# Mutations in a minibinder designed against a DUF2190 family protein

The target is a DUF2190 family protein from Candidatus Bathyarchaeota archaeon.

Target sequence: MTDLWPDAEVGEMISDGTALSFEAASTITKGDLVYLSADMTVSKCTSASQHSLGVALTTVETGEVCSVCTRGVVKVTAGDAIARGENVQTDADAQAVTLADGSVAYDQTEIPDRIARAVGVALQTFASGDTGLIHVSKA

Starting minibinder sequence: GGIQTEEVDGVEFVLDDEEQTVRLTDKNGEVYELRARNLAKESKKLPADVRTALSAALIAFFNS

The predicted pose of the binder on its target:
Amino acid sequence: MTDLWPDAEVGEMISDGTALSFEAASTITKGDLVYLSADMTVSKCTSASQHSLGVALTTVETGEVCSVCTRGVVKVTAGDAIARGENVQTDADAQAVTLADGSVAYDQTEIPDRIARAVGVALQTFASGDTGLIHVSKA
Amino acid sequence: GGIQTEEVDGVEFVLDDEEQTVRLTDKNGEVYELRARNLAKESKKLPADVRTALSAALIAFFNS
Repeated sequence: MTDLWPDAEVGEMISDGTALSFEAASTITKGDLVYLSADMTVSKCTSASQHSLGVALTTVETGEVCSVCTRGVVKVTAGDAIARGENVQTDADAQAVTLADGSVAYDQTEIPDRIARAVGVALQTFASGDTGLIHVSKA
Repeated sequence: GGIQTEEVDGVEFVLDDEEQTVRLTDKNGEVYELRARNLAKESKKLPADVRTALSAALIAFFNS
């Protein structure tokens, strides 16, 4: 795969958008998908089931302040292959993967969880391990 | 962009994308206005129950 935005770092926001700040409860690397692990506090995602609010824009240690993109175009690392235009979620390594449908047919409880797991949309095709652009759309 | 709102447990949460502010109005009508980029630092100045409501409002907003 060709890196379409080679001058941007993983975790760099290249568009206008929204970034919110949170205290970190884990070590977080710029470009990690993060989730609210406590009140006003984020941690690096460690499970595909976590409801990520966006992408860390800074590398931080526990107790430091992490800036998180909640809406905008950000470069991320893919944890698996992703087709252009697919909705994305976190994997267990805080990398982007295609949003999973869940384990059962669509129902009232499965639809809200699927919506909450979705963090945005892939703006390009990724092979596993590729870096590239997603549009984060949580805010 | 624009203005997005959520209400949790009687606390109104308003995210203003153009002003980059988060406004909270608690159940007693007390208003708190925080800057999005300084949210972590400014939220620590909130009463504990308001800070918990802020986190819940963000979760509801992001998952809606």

Every structure and every effect on binding described here is a computational prediction, not a measurement.

## D17A, L39M, T52V and S55N

With D17A, L39M, T52V and S55N in the binder, predicted affinity falls below that of the starting design, which serves as the reference. The mutations remove a loop charge, put a more flexible side chain in helix 1 and replace two hydroxyl-bearing residues in helix 2. Neither design is placed reliably on the target, so contacts cannot explain the result.

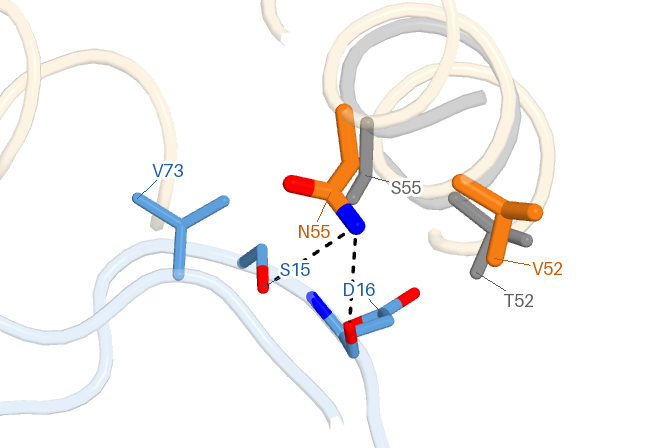
S55N and T52V near target S15, D16 and V73, with the reference laid onto the variant's pose, old side chains in gray, new ones in orange and target residues in blue. Throughout, dashed lines are the polar contacts of just the one model drawn; the text goes by what most predictions agree on, which may be fewer bonds.

## F13L

F13L alone lowers predicted affinity. This position in the binder's strand 2 stays hydrophobic but trades an aromatic ring for a smaller, branched side chain. With the binding mode uncertain before and after, the cause remains open.

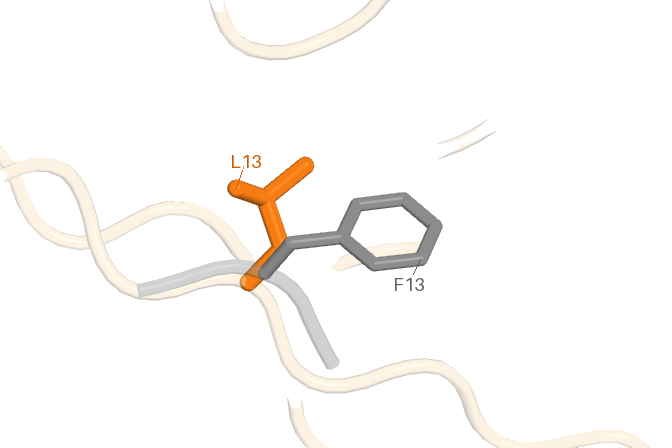
F13L, with the reference laid onto the variant's pose and no target residue near enough to draw.

## D17K, L54R, S55P and F62V

Predicted affinity falls when D17K, L54R, S55P and F62V are combined. The binder's loop charge is reversed, while helix 2 gains a charge, loses an aromatic ring and receives a proline, which tends to disrupt helices. Any of these could be costly, but there is no dependable complex in which to judge them.

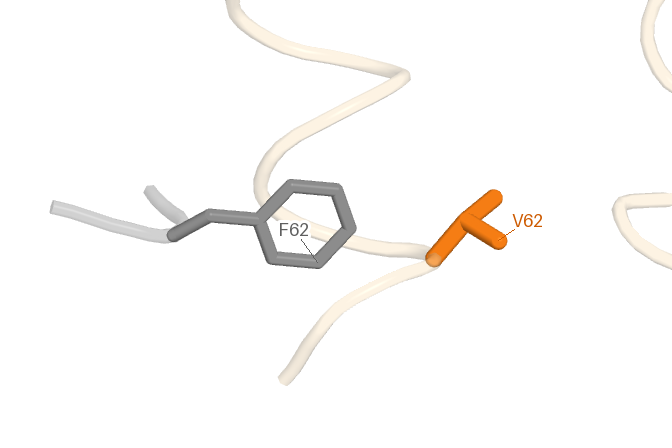
F62V, with the reference superposed on the variant's pose and no target residue within drawing range.

## D17Y, A36L, R51H and N63F

For the variant carrying D17Y, A36L, R51H and N63F, predicted affinity falls. Three binder loop positions become bulkier and more hydrophobic, and helix 2 loses an arginine. No clear binding mode emerges to explain the decline, and the starting design remains the reference.

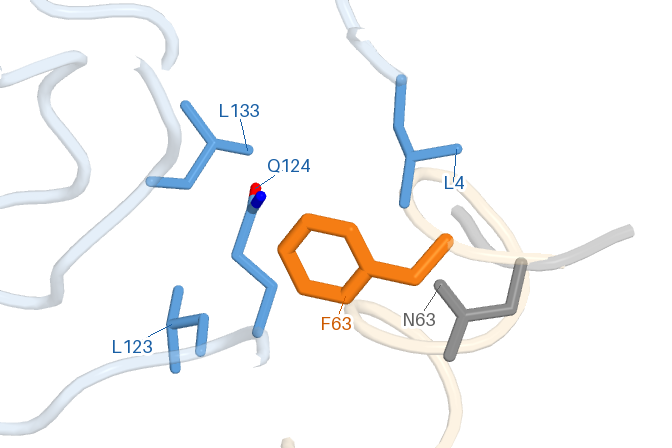
N63F near target L4, L123, Q124 and L133, with the reference laid onto the variant's pose.

## Q4R, D17E, E18Y and I59E

Together, Q4R, D17E, E18Y and I59E raise predicted affinity sharply, and this variant becomes the reference. The binder now takes up a well-defined position. Its loop residue E17 rests against target T18, hydrogen-bonds to it and forms a salt bridge with target R71. In strand 1, binder R4 hydrogen-bonds to the backbone of target A139. The binder's Y18 makes no lasting contact, and its E59, in helix 2, only grazes target L36.

Glutamate reaches one methylene farther than aspartate, which may help it meet the target's arginine. Because the four mutations arrive together, however, none can be given the credit.

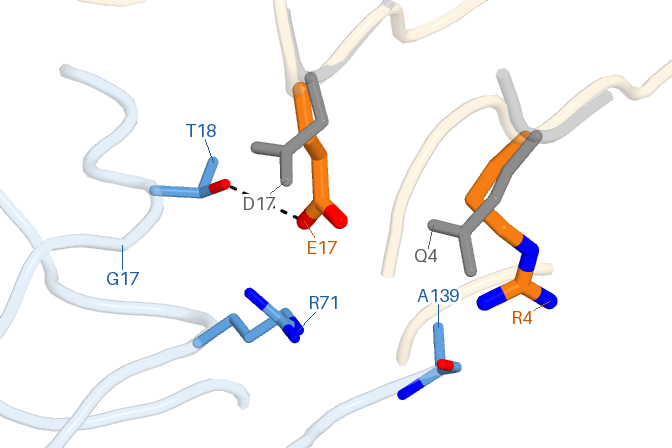
D17E and Q4R with target G17, T18, R71 and A139.

## G1S, L54M, S55T and F61L

Introducing G1S, L54M, S55T and F61L makes predicted affinity fall. Binder S1 brushes target R71 as glycine does, and in helix 2, M54 and T55 keep the contacts with target M40 and D39, respectively. Binder L61, however, scarcely reaches target A139, against which the phenylalanine rests. Elsewhere, binder E17 gains packing against target R71, while binder L58 loses its contact with target F22. Looser hydrophobic packing along helix 2 is a plausible cause, though it cannot be traced to one mutation.

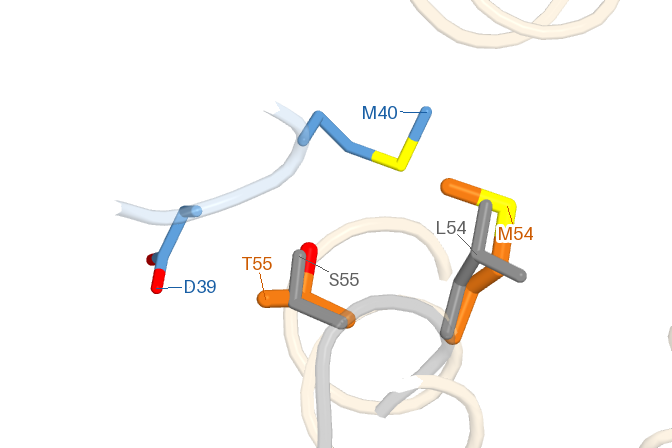
S55T and L54M beside target D39 and M40.

## E17K and F62Y

Predicted affinity falls steeply with E17K and F62Y, and the binder can no longer be placed with confidence. In the reference, binder E17 pairs with target R71, and binder F62, in helix 2, nestles against target L20, L53, T70 and K138. Lysine would bring a positive charge toward the arginine, and tyrosine would add a hydroxyl to a largely nonpolar site. Either or both could be responsible.

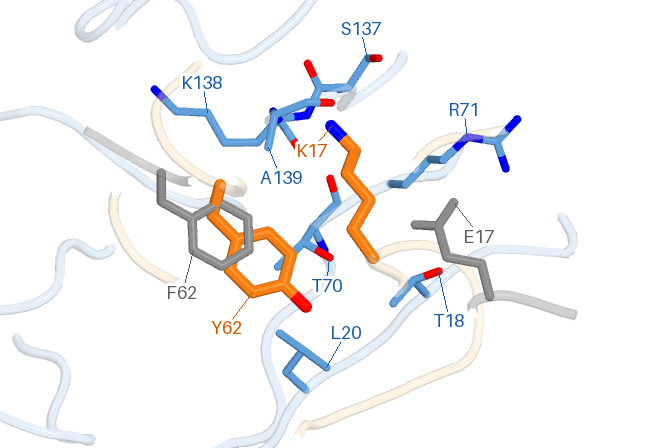
F62Y and E17K laid onto the reference pose, with target T18, L20, T70, R71, K138 and A139.

## A36R

The single mutation A36R causes a large fall in predicted affinity. Binder A36 lies in a loop and shares a main-chain hydrogen bond with target S21, whereas the variant has no reliable binding mode. Arginine has the same backbone groups, so the likely problem is that its long, charged side chain cannot be accommodated where the chains approach so closely.

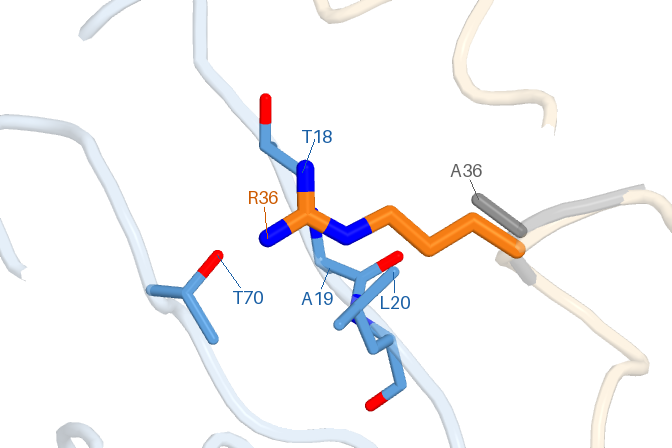
A36R laid onto the reference pose, near target T18, A19, L20 and T70.

## L39R

With L39R, predicted affinity falls sharply. In the reference, this leucine of the binder's helix 1 lies against target L20 and M40, while its backbone hydrogen-bonds to target S21. Arginine would force a charge between hydrophobic side chains, which probably explains why the variant finds no settled position.

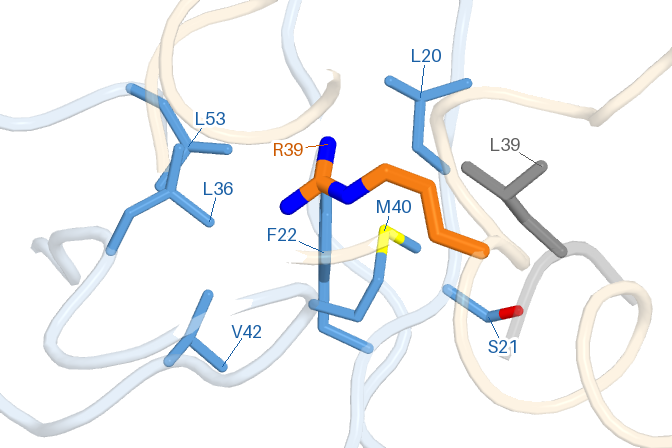
L39R laid onto the reference pose, among target L20, S21, F22, L36, M40, V42 and L53.

## G1W, A40T, S55Q and L58W

The combination of G1W, A40T, S55Q and L58W greatly lowers predicted affinity and leaves the complex ill defined. In the reference, A40 of the binder's helix 1 fits against target S21, F22 and V65, with its backbone hydrogen-bonded to that serine. Binder L58 meets target F22 and M40, binder S55 meets target D39, and binder G1 is peripheral. Every replacement is larger, so crowding is a reasonable guess, but its source is unresolved.

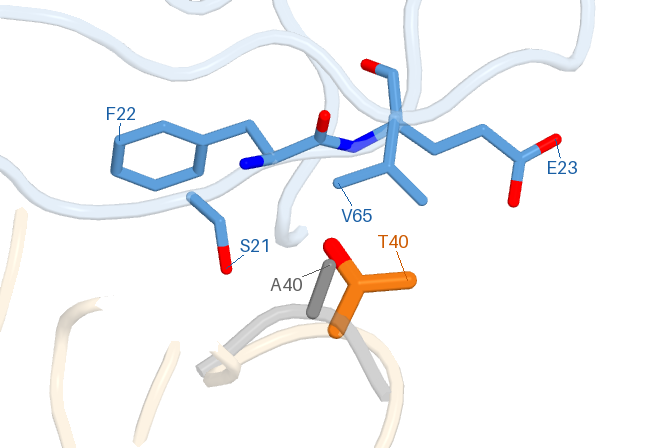
A40T laid onto the reference pose, with target S21, F22, E23 and V65.

## E17P

On its own, E17P brings a steep fall in predicted affinity. Proline cannot reproduce the glutamate's hydrogen bond to target T18 or its salt bridge with target R71, and the binder's placement becomes uncertain. This isolates binder position 17 as important, although proline may distort the loop as well as remove those contacts.

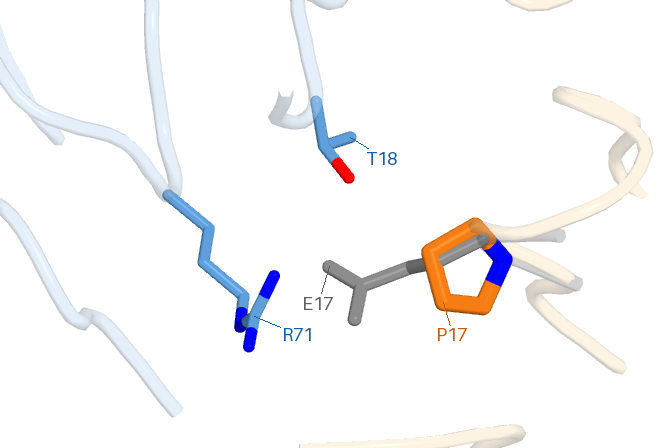
E17P laid onto the reference pose, beside target T18 and R71.

## R4L, L39Y, A40G and L54K

Predicted affinity falls far below the reference with R4L, L39Y, A40G and L54K, and no trustworthy complex results. The binder loses the arginine that bonds to target A139 and the methyl group facing target F22 and V65. It also presents a bulkier tyrosine to target L20 and M40, and a lysine to the same methionine. These possible costs cannot be separated.

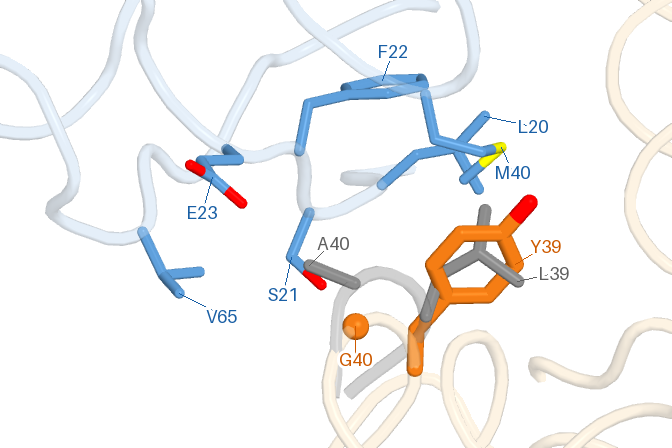
L39Y and A40G laid onto the reference pose, with target L20, S21, F22, E23, M40 and V65.

## A60K

Predicted affinity rises with A60K, which is carried forward into the reference. Neither alanine nor lysine at this position in the binder's helix 2 makes a persistent contact with the target, so its contacts do not explain the gain. Lysine might stabilize the helix or complement the target's net negative charge from a distance, but both ideas are conjecture.

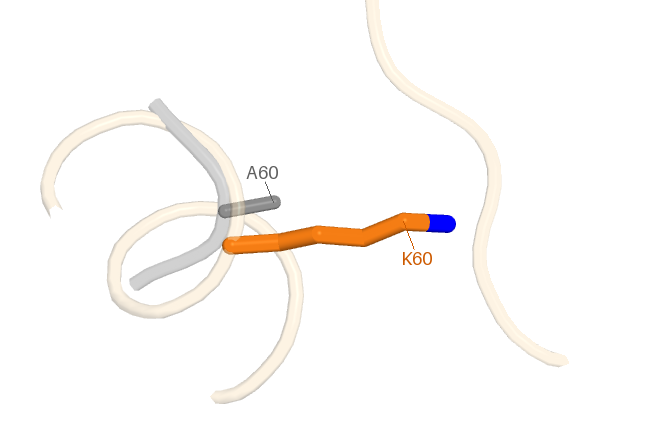
A60K, with no target residue close enough to be shown.

## Q20S, A40R, F61W and N63M

Combining Q20S, A40R, F61W and N63M produces a large fall in predicted affinity and an uncertain binding mode. In the reference, binder Q20 in strand 3 hydrogen-bonds to target T18, and binder N63 in the terminal loop does so to target H51. The variant replaces both amides, enlarges the ring beside target A139 and puts arginine into the close-fitting alanine site. Lost polar contacts and crowding may both contribute.

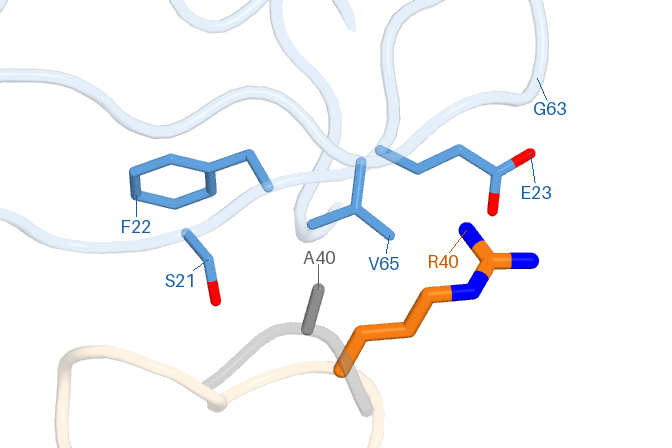
A40R laid onto the reference pose, near target S21, F22, E23, G63 and V65.

## A40V

A40V leaves predicted affinity essentially unchanged, and the reference keeps alanine. Valine preserves the backbone hydrogen bonding to target S21 and the packing against target S21, F22 and V65, and additionally reaches target M40. Meanwhile, the salt bridge between binder K44 and target E23 disappears. The gain and loss may offset each other, and the site appears to have room for a modestly larger nonpolar residue.

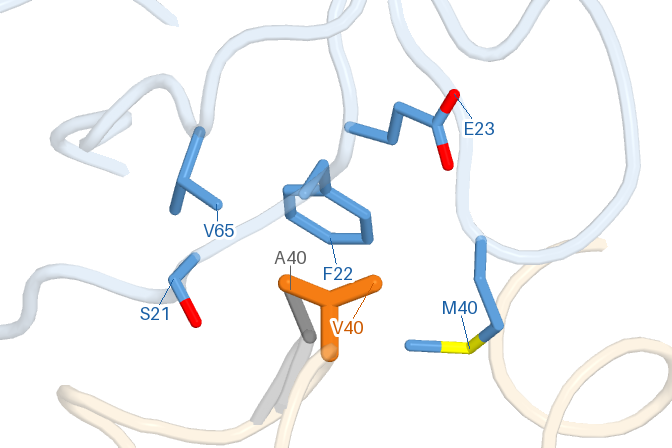
A40V among target S21, F22, E23, M40 and V65.

## Q20S and L58I

When Q20S is paired with L58I, predicted affinity falls. Binder S20, shorter than glutamine, loses the hydrogen bond to target T18. Binder I58 retains the contacts with target F22 and M40 and adds target L36, so touching more of the target does not guarantee improvement. The missing hydrogen bond may be to blame, but isoleucine also suits a helix less well than leucine.

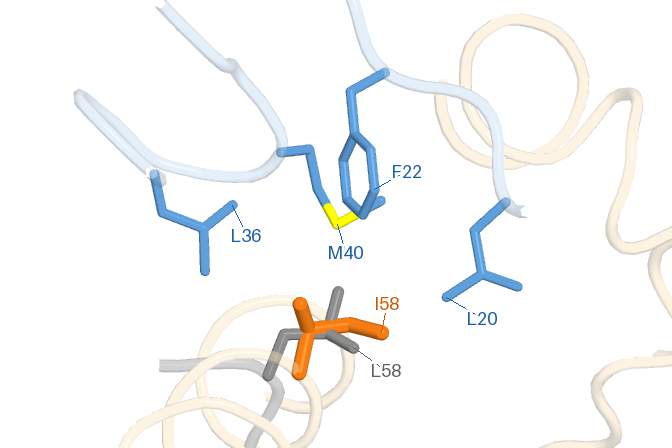
L58I with target L20, F22, L36 and M40.

## K44E, S55K, E59I and F62L

A sharp fall in predicted affinity follows K44E, S55K, E59I and F62L, and the binder loses its defined position. Reversing the charge of K44 in its helix 1 would turn the salt bridge with target E23 into a repulsion. Leucine may also underfill the site of binder F62, which in this reference contacts target L20, L53, T70, K138 and A139. The changes at binder positions 55 and 59, beside target D39 and L36, could contribute too.

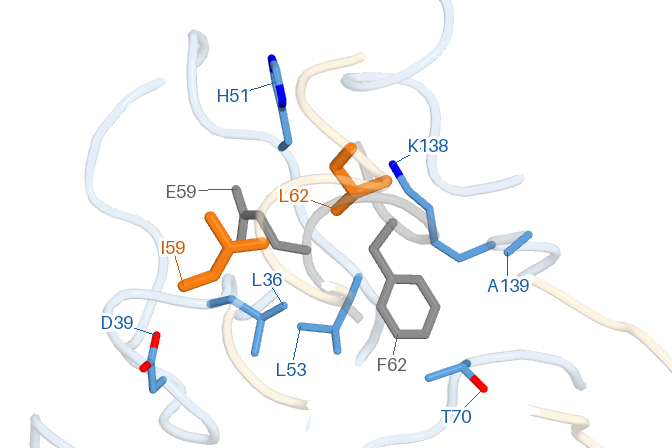
F62L and E59I laid onto the reference pose, with target L36, D39, H51, L53, T70, K138 and A139.

## R37S, A40P, K44S and F61N

With R37S, A40P, K44S and F61N, predicted affinity falls heavily, and no reliable complex is found. Proline lacks an amide hydrogen and could disrupt the backbone bonding between binder position 40 and target S21, a residue also engaged by the backbone of binder R37. The variant further gives up the lysine paired with target E23 and the ring against target A139. The individual effects remain unknown.

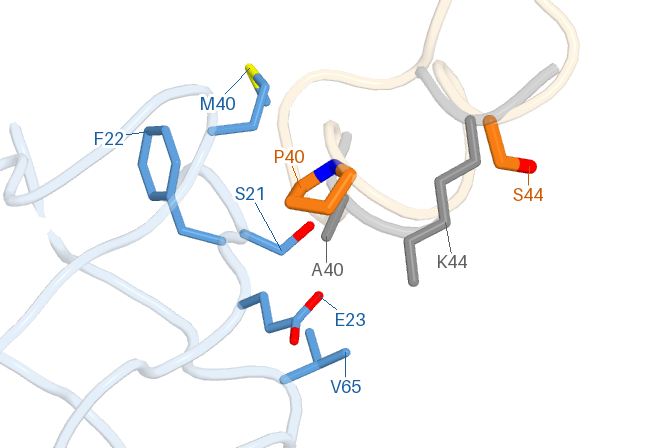
A40P and K44S laid onto the reference pose, near target S21, F22, E23, M40 and V65.

## R37K and F61L

Predicted affinity rises with R37K and F61L, and both enter the reference. Binder K37 keeps this loop position's positive charge and backbone hydrogen bond to target S21, while binder L61 makes only glancing contact with target A139, less than phenylalanine does. These contacts do not explain the gain. F61L also appears in an earlier variant with lower predicted affinity, and neither combination isolates its effect.

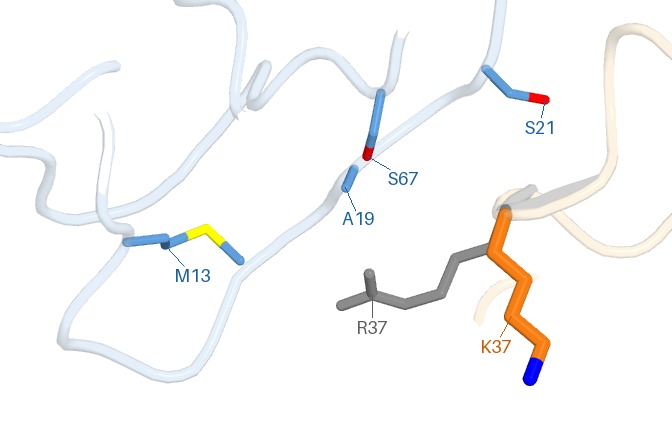
R37K near target M13, A19, S21 and S67.

## The combined mutations: Q4R, D17E, E18Y, R37K, I59E, A60K and F61L

The best design overall carries these seven mutations. Its predicted affinity is far above that of the starting design, and its interface is modelled with confidence.

Final sequence: GGIRTEEVDGVEFVLDEYEQTVRLTDKNGEVYELRAKNLAKESKKLPADVRTALSAALEKLFNS

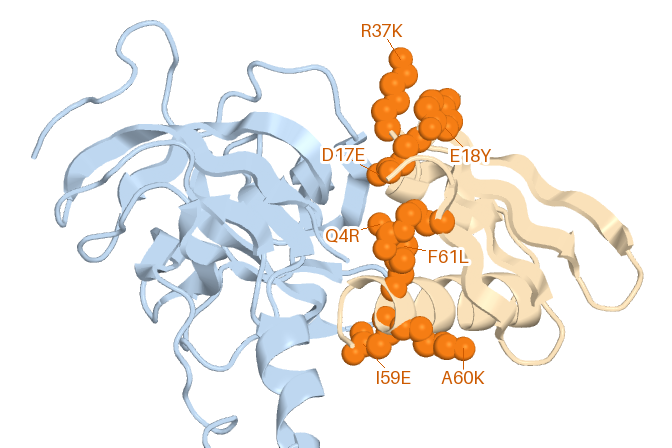
The whole final complex, with the target in pale blue, the binder in pale orange and side chains that differ from the start as orange spheres.

The predictions favor a binder whose backbone lies close to target S21, hydrogen-bonding through binder positions 36, 37, 39 and 40. Alanine suits position 36, and position 40 accepts alanine or valine. Hydrophobic packing surrounds this segment: binder L39, L54 and L58 together cover target L20, F22 and M40, and binder F62 sets its ring against target L20, L53, T70 and K138.

Among polar contacts, the predictions favor glutamate at binder position 17 for target T18 and R71. Less direct support, from combined mutations, exists for binder Q20 facing target T18, binder K44 facing target E23, a small binder S55 beside target D39 and binder N63 beside target H51. Lysine is favored at binder position 60 without a steady contact, and position 61 need not be aromatic. Binder R4 is of uncertain value, since it finally rests on target A139 but lies near the like charge of target R71.

The clearest things to avoid in the binder are arginine at position 36 or 39 and proline at 17, each of which alone greatly lowers predicted affinity. More tentatively, the predictions disfavor reversed charges at 17 and 44, arginine or proline at 40, and replacement of L54, L58 or F62.